The target is an EF-hand domain-containing protein from Neoheterodontei.

Target sequence: MARKVPDDVQKVFDKYTVNFVRRLNKDTALEMLAKEFKLEGARAELMFEMFDKDRNNILSAWEFYLFYASFGYEANAYLDKYEALQGGSGSADVAGAWDFLKGLKTLSGRPFEDDELETTMKSIMGEEKVLDQKRFIELISRIKLTRN

Starting binder: QSLEDLLLEQFAIIKDYKRQVKFEIRQYEFVALQGGNKALVRYMIRILREYERDFLAEMREQIREIREAIRRQ

Modelled complex:
Amino acid sequence: MARKVPDDVQKVFDKYTVNFVRRLNKDTALEMLAKEFKLEGARAELMFEMFDKDRNNILSAWEFYLFYASFGYEANAYLDKYEALQGGSGSADVAGAWDFLKGLKTLSGRPFEDDELETTMKSIMGEEKVLDQKRFIELISRIKLTRN
Amino acid sequence: QSLEDLLLEQFAIIKDYKRQVKFEIRQYEFVALQGGNKALVRYMIRILREYERDFLAEMREQIREIREAIRRQ
């Protein structure tokens, strides 16, 4: 894939482009997230921040594809899961997060093996051993965007 | 969107992708430094490097196509 966004994903994104420019400013990206994915308020802001990879307040079609493939229409359900796991503490219960993350599949349709998930969780959590919302999102995207 | 703007977008995407891969590799290297499984860390880094290689090959092909379109203007 030459950085090719799938046609159906591109079709969703193109509803919001102006003058065939394949980039959305932040306000338009937030509108798309609300209308297409029911992501509103702080959740939409967070998803935009996490997927605006070049941090220019512009969402490219490629960045949207990364969101679509990892979260997409399940985004609210995944964020609900985080909120249940953190229980007001600001850090998700690691055992509960493990069980949830083991249920996710890569792009090839396989789950991460235990060693892969353990190493990846250590990588993302670092010395702090905190699984805040941003790290939880990063874990989901790294699993779901793995190609093999 | 002009073809020249589209071309510049591809280079920006490549730059940001390389930066993200480098960051993810350093996160895995930190696991190895903290006593984690070094063989598994090398495997995960190899996976990231393979994805980067494939991504860059696809981006180079797209850039060639855009440059050809500019040349025909």

All structures and binding changes here are computed predictions, unconfirmed by measurement.

## Trial 1: Position 31

Would dropping V31→A from the panel mean missing a better binder?

Prediction: No, binding declines. In the binder's first helix, V31 rests against target K122 and S123. Alanine gives no reliable pose, suggesting that valine's extra bulk matters.

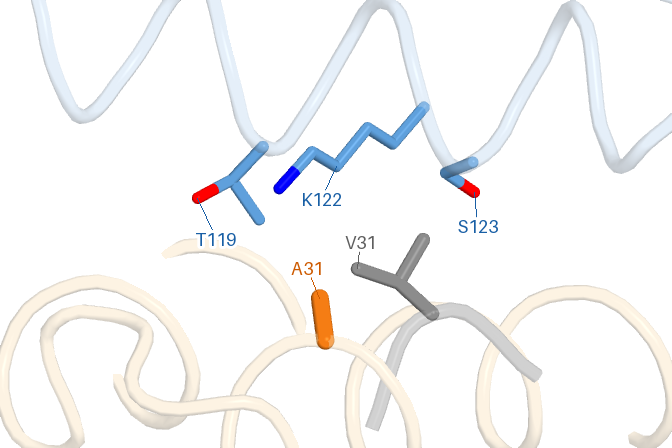
V31→A near target T119, K122 and S123, with the old side chain gray, the new one orange and target residues blue. Throughout, dashed lines are the polar contacts of just the one model drawn; a bond that most other predictions lack is treated as absent in the text.

## Trial 2: Position 43

Does Y43→R affect how the binder binds?

Prediction: It seems to: binding improves. This second-helix tyrosine only grazes target E116 and N148, whereas arginine forms a salt bridge with target D115. Positive charge probably suits this acidic patch. The change is kept.

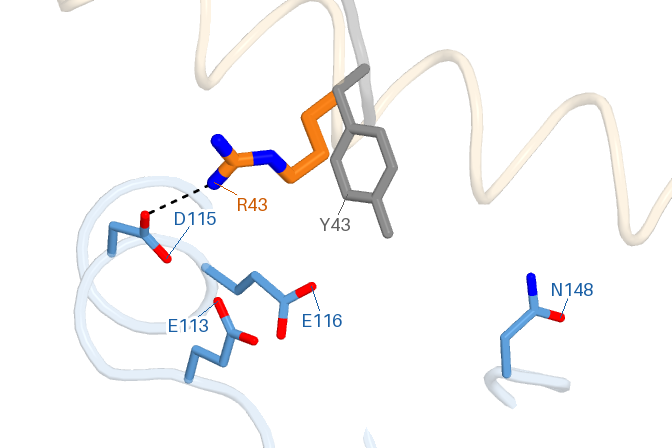
Y43→R near target D115 and E116.

## Trial 3: Position 41

Suppose V41→A were present. Would the binder be poorer?

Prediction: Yes, much poorer. V41 hardly reaches target T119, yet alanine leaves no dependable pose. So slight a contact does not explain the loss.

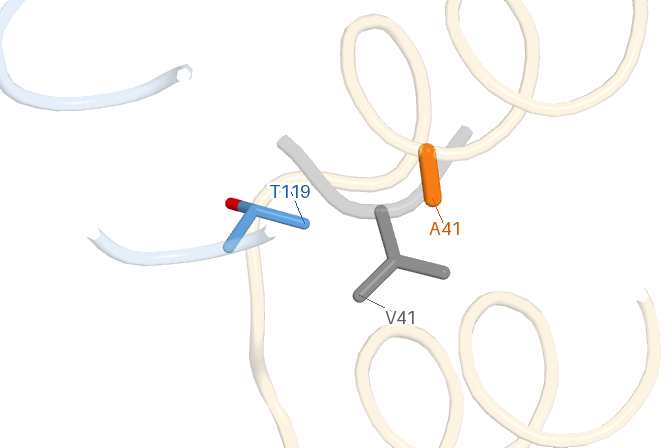
V41→A near target T119.

## Trial 4: Position 20

Would skipping Q20→R mean missing a better binder?

Prediction: No, binding falls sharply. Q20, in the first helix, has no lasting target contact, and arginine yields no trustworthy pose. Repulsion from nearby target K53 and R55 is a possible cause.

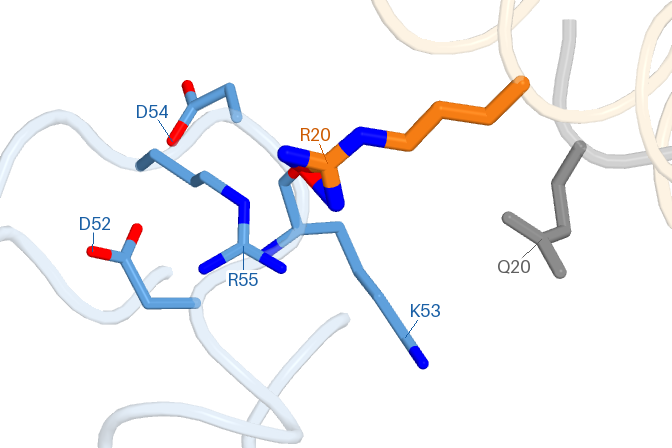
Q20→R near target K53, D54 and R55.

## Trial 5: Position 16

Does D16→W make a difference to binding?

Prediction: It seems to: binding weakens. This first-helix aspartate lies near the like charge of target D54. Tryptophan removes that pairing and leans on target K53, but apparently gains nothing from the trade.

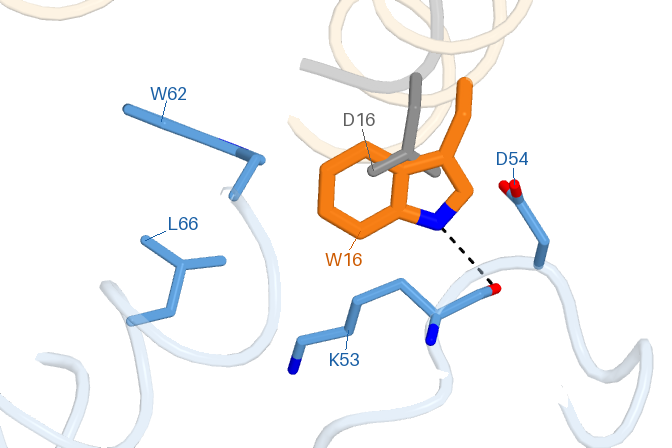
D16→W near target K53 and D54.

## Trial 6: Position 55

With F55→N, would the binder be poorer?

Prediction: Yes, poorer. F55, in the second helix, packs against target W62. Asparagine hydrogen-bonds to it instead, the pose shifts, and binder Q27 loses its hydrogen bond to target R142. A polar bond seems a poor substitute for aromatic packing.

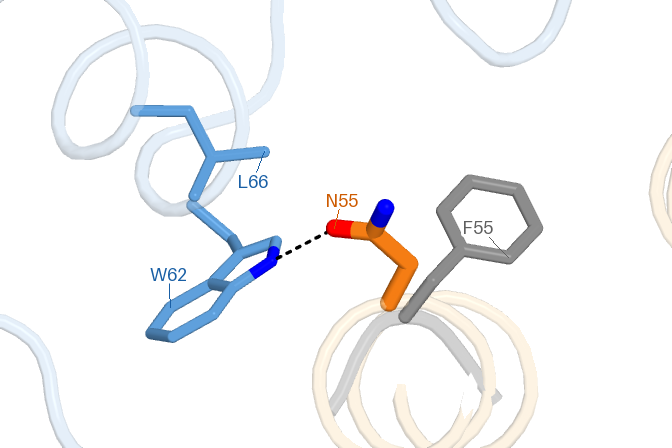
F55→N near target W62 and L66, with the old binder laid onto the new pose.

## Trial 7: Position 16

Would leaving out D16→E cost us a better binder?

Prediction: No, binding declines. The longer glutamate reaches target K53 but sits near target E63, exchanging the like charge of target D54 for another.

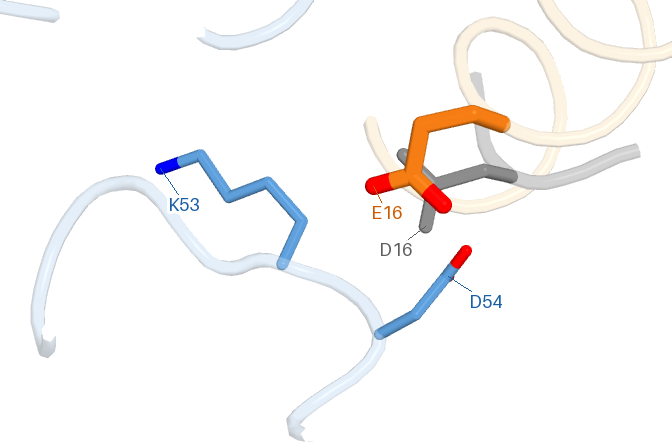
D16→E near target K53 and D54.

## Trial 8: Position 10

Does Q10→Y affect binding?

Prediction: It seems to: binding improves greatly. Q10, early in the first helix, has no stable target contact, while tyrosine packs against target R23. Aromatic rings suit arginine's flat, charged end.

The pose shifts: binder Q1 hydrogen-bonds to target R23, binder E9 forms a salt bridge with it, and binder L6 meets target V21. The gain may come from this whole cluster. The change is carried forward.

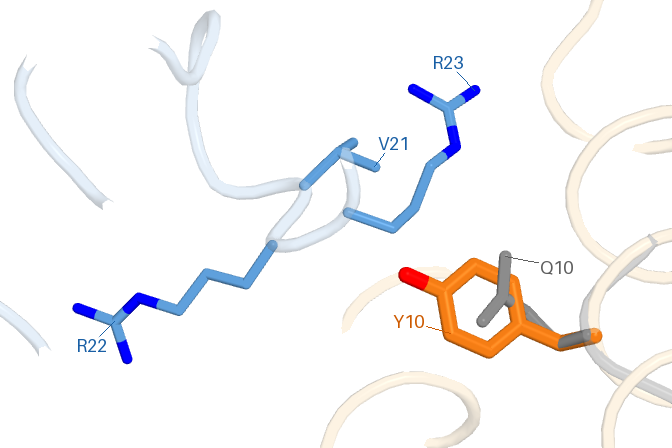
Q10→Y near target V21, R22 and R23, with the old binder laid onto the new pose.

## Trial 9: Position 62

Suppose Q62→E were present. Would binding suffer?

Prediction: Yes, severely. Q62, in the second helix, lies against target R22 and hydrogen-bonds to its backbone. Glutamate, which cannot donate a hydrogen bond, holds no contact. The pose shifts and binder Q1, L6 and Y10 lose their new contacts, which may explain the size of the loss.

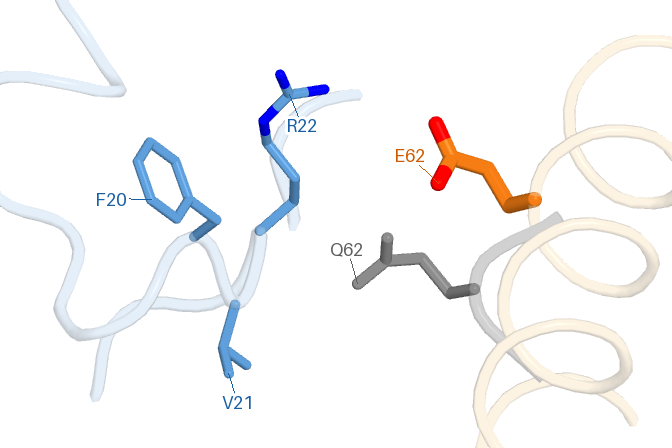
Q62→E near target F20, V21 and R22.

## Trial 10: Positions 20 and 37

Would dropping Q20→R/N37→S mean missing a better binder?

Prediction: No, binding falls steeply. Q20 now rests on target K53, and arginine brings positive charge close to both K53 and target R55. In the binder's loop, serine loses N37's faint contact with target D115. Binder Q27 also lets go of target S123 and R142. Repulsion is plausible, but this trial cannot separate the changes.

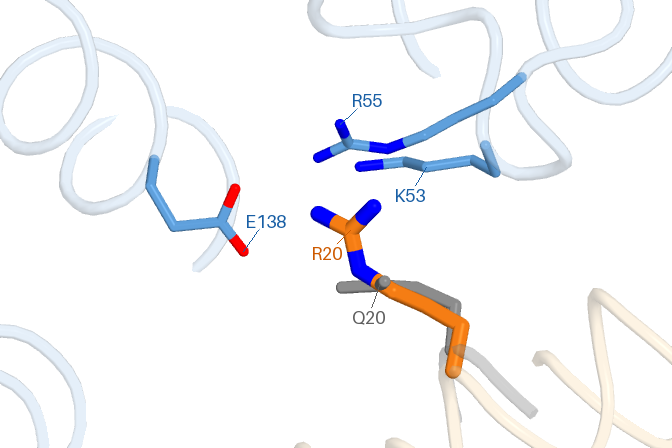
Q20→R near target K53, R55 and E138.

## Trial 11: Positions 37 and 44

Does N37→S/M44→Q alter binding?

Prediction: It doesn't appear to. Serine again loses the light touch on target D115. M44 packs against target E116, whereas glutamine only brushes target T146. Binder E24 gains a salt bridge with target R142, perhaps compensating. Neither change is kept.

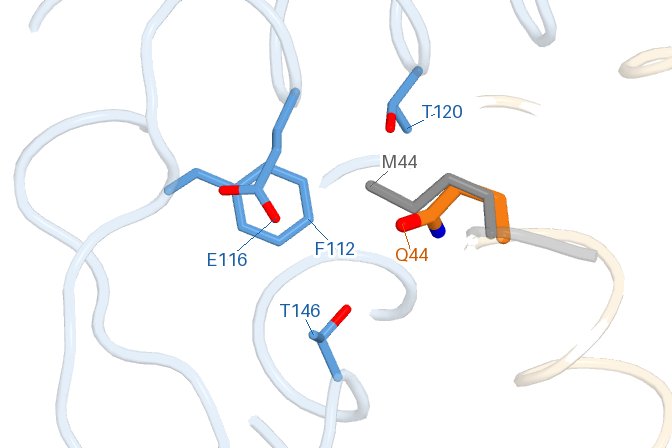
M44→Q near target F112, E116 and T146.

## Trial 12: Positions 16 and 24

Would D16→N/E24→N make a poorer binder?

Prediction: Yes, a poorer one. N16 keeps aspartate's packing on target D54 and adds a hydrogen bond to its backbone. N24 escapes the like charge of target E138 but gives up a salt bridge with target K53, and binder Q27 loses its bond to target R142. Either change could be responsible.

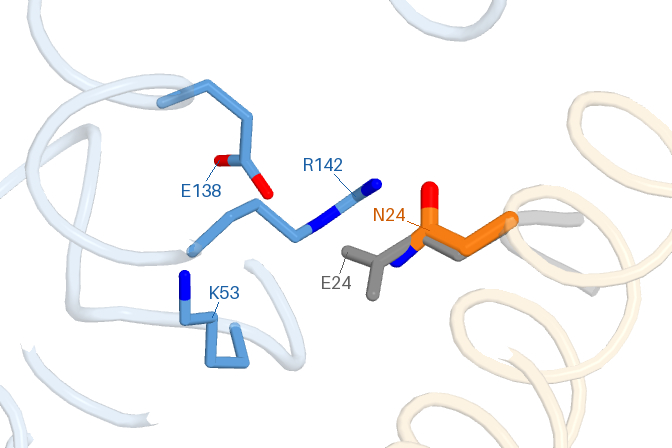
E24→N near target K53, E138 and R142.

## Trial 13: Position 27

Would passing over Q27→E mean missing a better binder?

Prediction: No, binding drops markedly. Q27, in the first helix, packs against target S123 and hydrogen-bonds to target R142. Glutamate might seem a natural partner for arginine, yet no reliable pose emerges. Nearby target E138 may disfavor the charge.

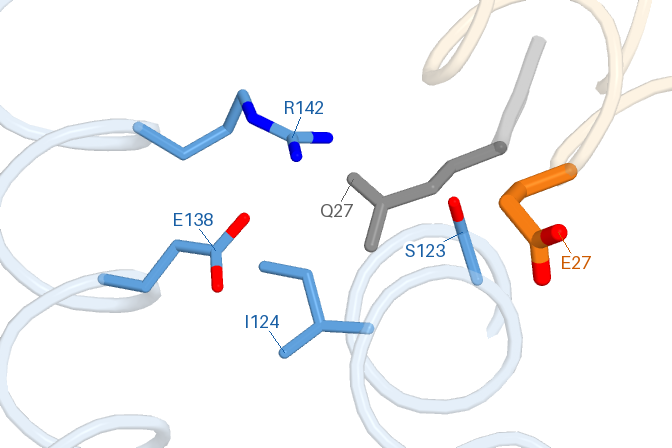
Q27→E near target S123, E138 and R142.

## Trial 14: Position 20

Does Q20→R alone affect the best design so far?

Prediction: It seems to: binding weakens. Both side chains pack against target K53, so packing does not explain the loss. Arginine has fared badly here each time, consistent with an unwelcome positive charge beside that lysine.

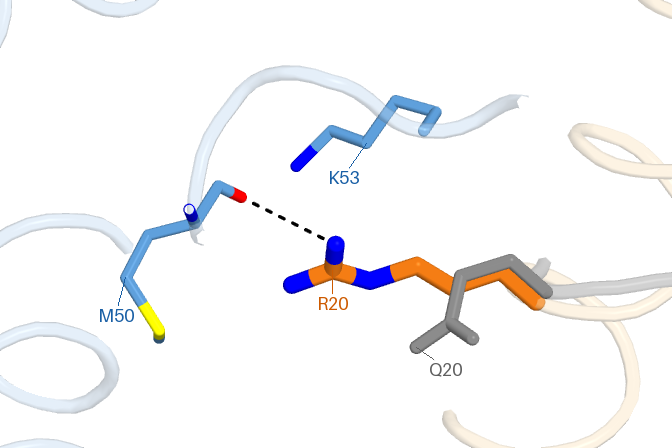
Q20→R near target M50 and K53.

## Trial 15: Position 65

Suppose E65→R were present. Would the binder be poorer?

Prediction: Yes, poorer. Late in the second helix, both residues lie against target F20. Arginine adds a hydrogen bond to its backbone but approaches target R22, on which binder Q62 no longer packs. These costs probably outweigh the new bond.

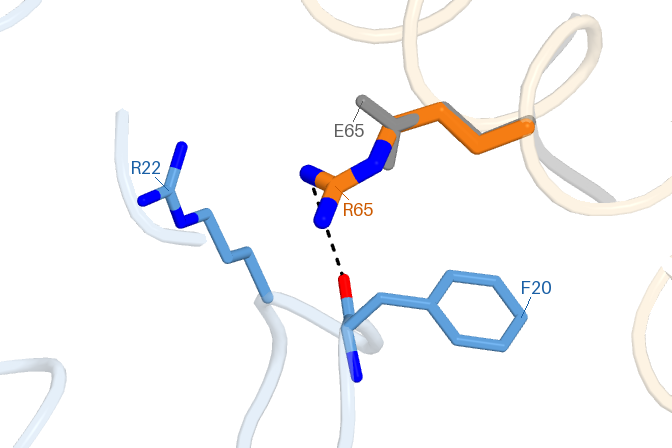
E65→R near target F20 and R22.

## Trial 16: Position 51

Would omitting Y51→W cost us a better binder?

Prediction: No, it binds about the same. Y51, in the second helix, nestles among target W62, L66, L145 and R147, hydrogen-bonding to R147 and the L145 backbone. Tryptophan also reaches target Y65 and L107 but loses the bond to R147. Either ring seems to fit, and tyrosine stays.

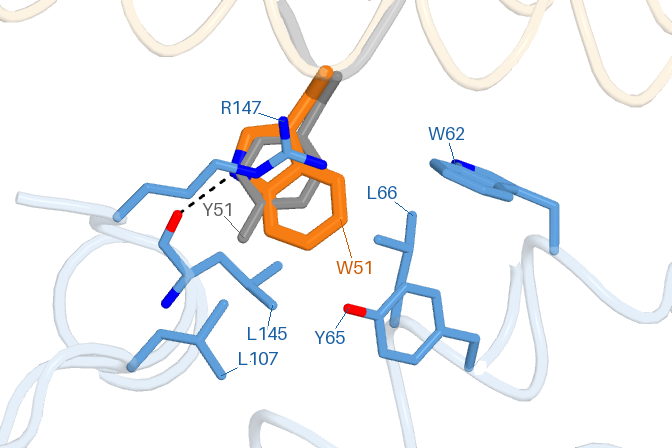
Y51→W among target W62, Y65, L66, L107, L145 and R147.

## Trial 17: Positions 13 and 47

Does I13→E/I47→T change binding?

Prediction: It seems to: binding improves. I13 skims target D54, N56 and I58, while glutamate packs on D54 despite like charges there and at target E63. Threonine trades I47's packing on target T146 for a slight touch on target L145.

These contacts do not readily explain the gain. Elsewhere, binder L6 reaches target R23 and binder E61 pairs with target K4, though binder Q62 loses its backbone bond to target R22. Both changes are kept, with neither credited alone.

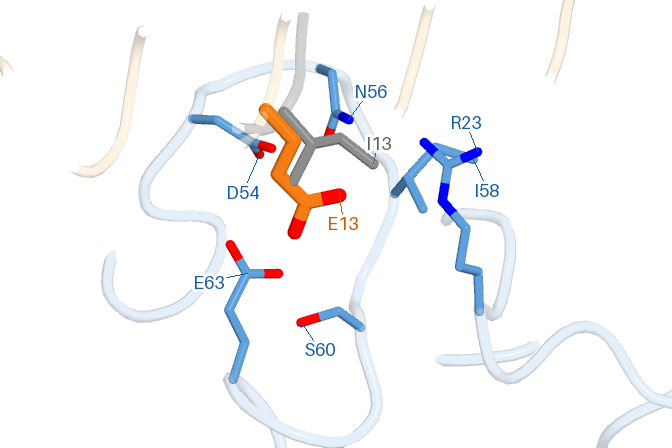
I13→E near target D54, N56, I58 and E63.

## Trial 18: Position 16

Would D16→W make the best design so far poorer?

Prediction: No, about as good as before. Both residues rest against target D54, while the binder's own D54 moves from target A2 and R3 to target K4. Tryptophan hurt in trial 5, so its effect seems to depend on the surrounding design. Aspartate stays.

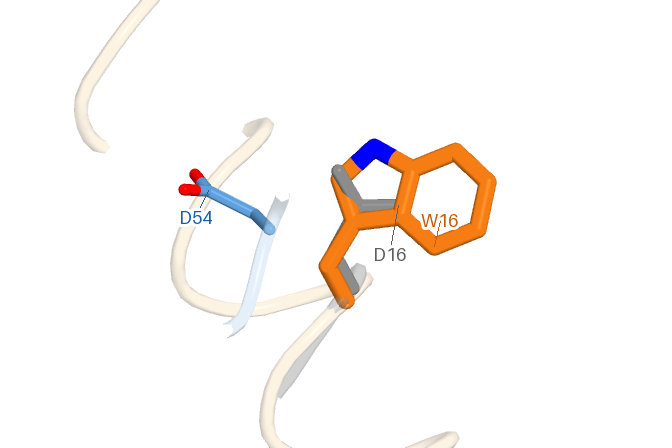
D16→W near target D54.

## Trial 19: Positions 47 and 58

Would dropping T47→I/E58→F mean missing a better binder?

Prediction: No, it binds about the same. Isoleucine restores packing on target T146. E58 barely reaches target V5, whereas phenylalanine lies against target V5, A61 and W62. However, binder Y51 leaves target W62 and binder E61 loses its salt bridge with target K4. Gains and losses may cancel, and neither change is kept.

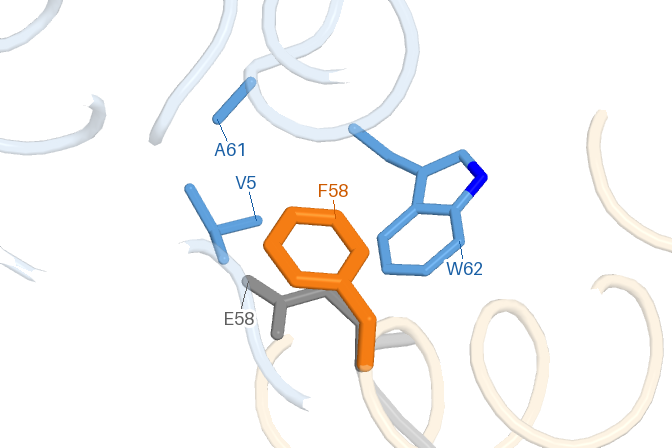
E58→F near target V5, A61 and W62.

## What the predictions favor

The best design overall comes from trial 17 and carries Q10→Y/I13→E/Y43→R/I47→T. It is predicted to bind far better than the starting binder, with a confidently modelled interface.

Final binder: QSLEDLLLEYFAEIKDYKRQVKFEIRQYEFVALQGGNKALVRRMIRTLREYERDFLAEMREQIREIREAIRRQ

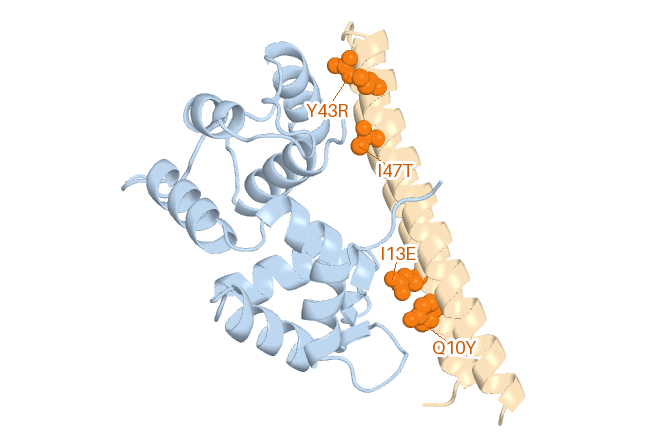
The final complex, with the target pale blue, the binder pale orange and side chains that differ from the start as orange spheres.

The predictions favor an aromatic ring at binder position 10 against target R23, supported by binder L6 and E9. Around target W62, they favor phenylalanine at binder position 55 and a large aromatic at 51, where tyrosine and tryptophan do similarly well.

Near target S123 and R142, they favor neutral glutamine at binder position 27 and valine over alanine at 31, with binder Y28 also packing there. Arginine suits binder position 43, whose salt bridge ends up with target E116. Valine at 41 and glutamine at 62 are also worth keeping, although neither has a firm contact in the final model.

The changes to avoid are arginine at binder positions 20 and 65, beside positive target residues, and glutamate at 27 or 62, even with a target arginine nearby. Extra packing alone is no assurance of better predicted binding, as the larger rings tried at 16, 51 and 58 brought no overall gain.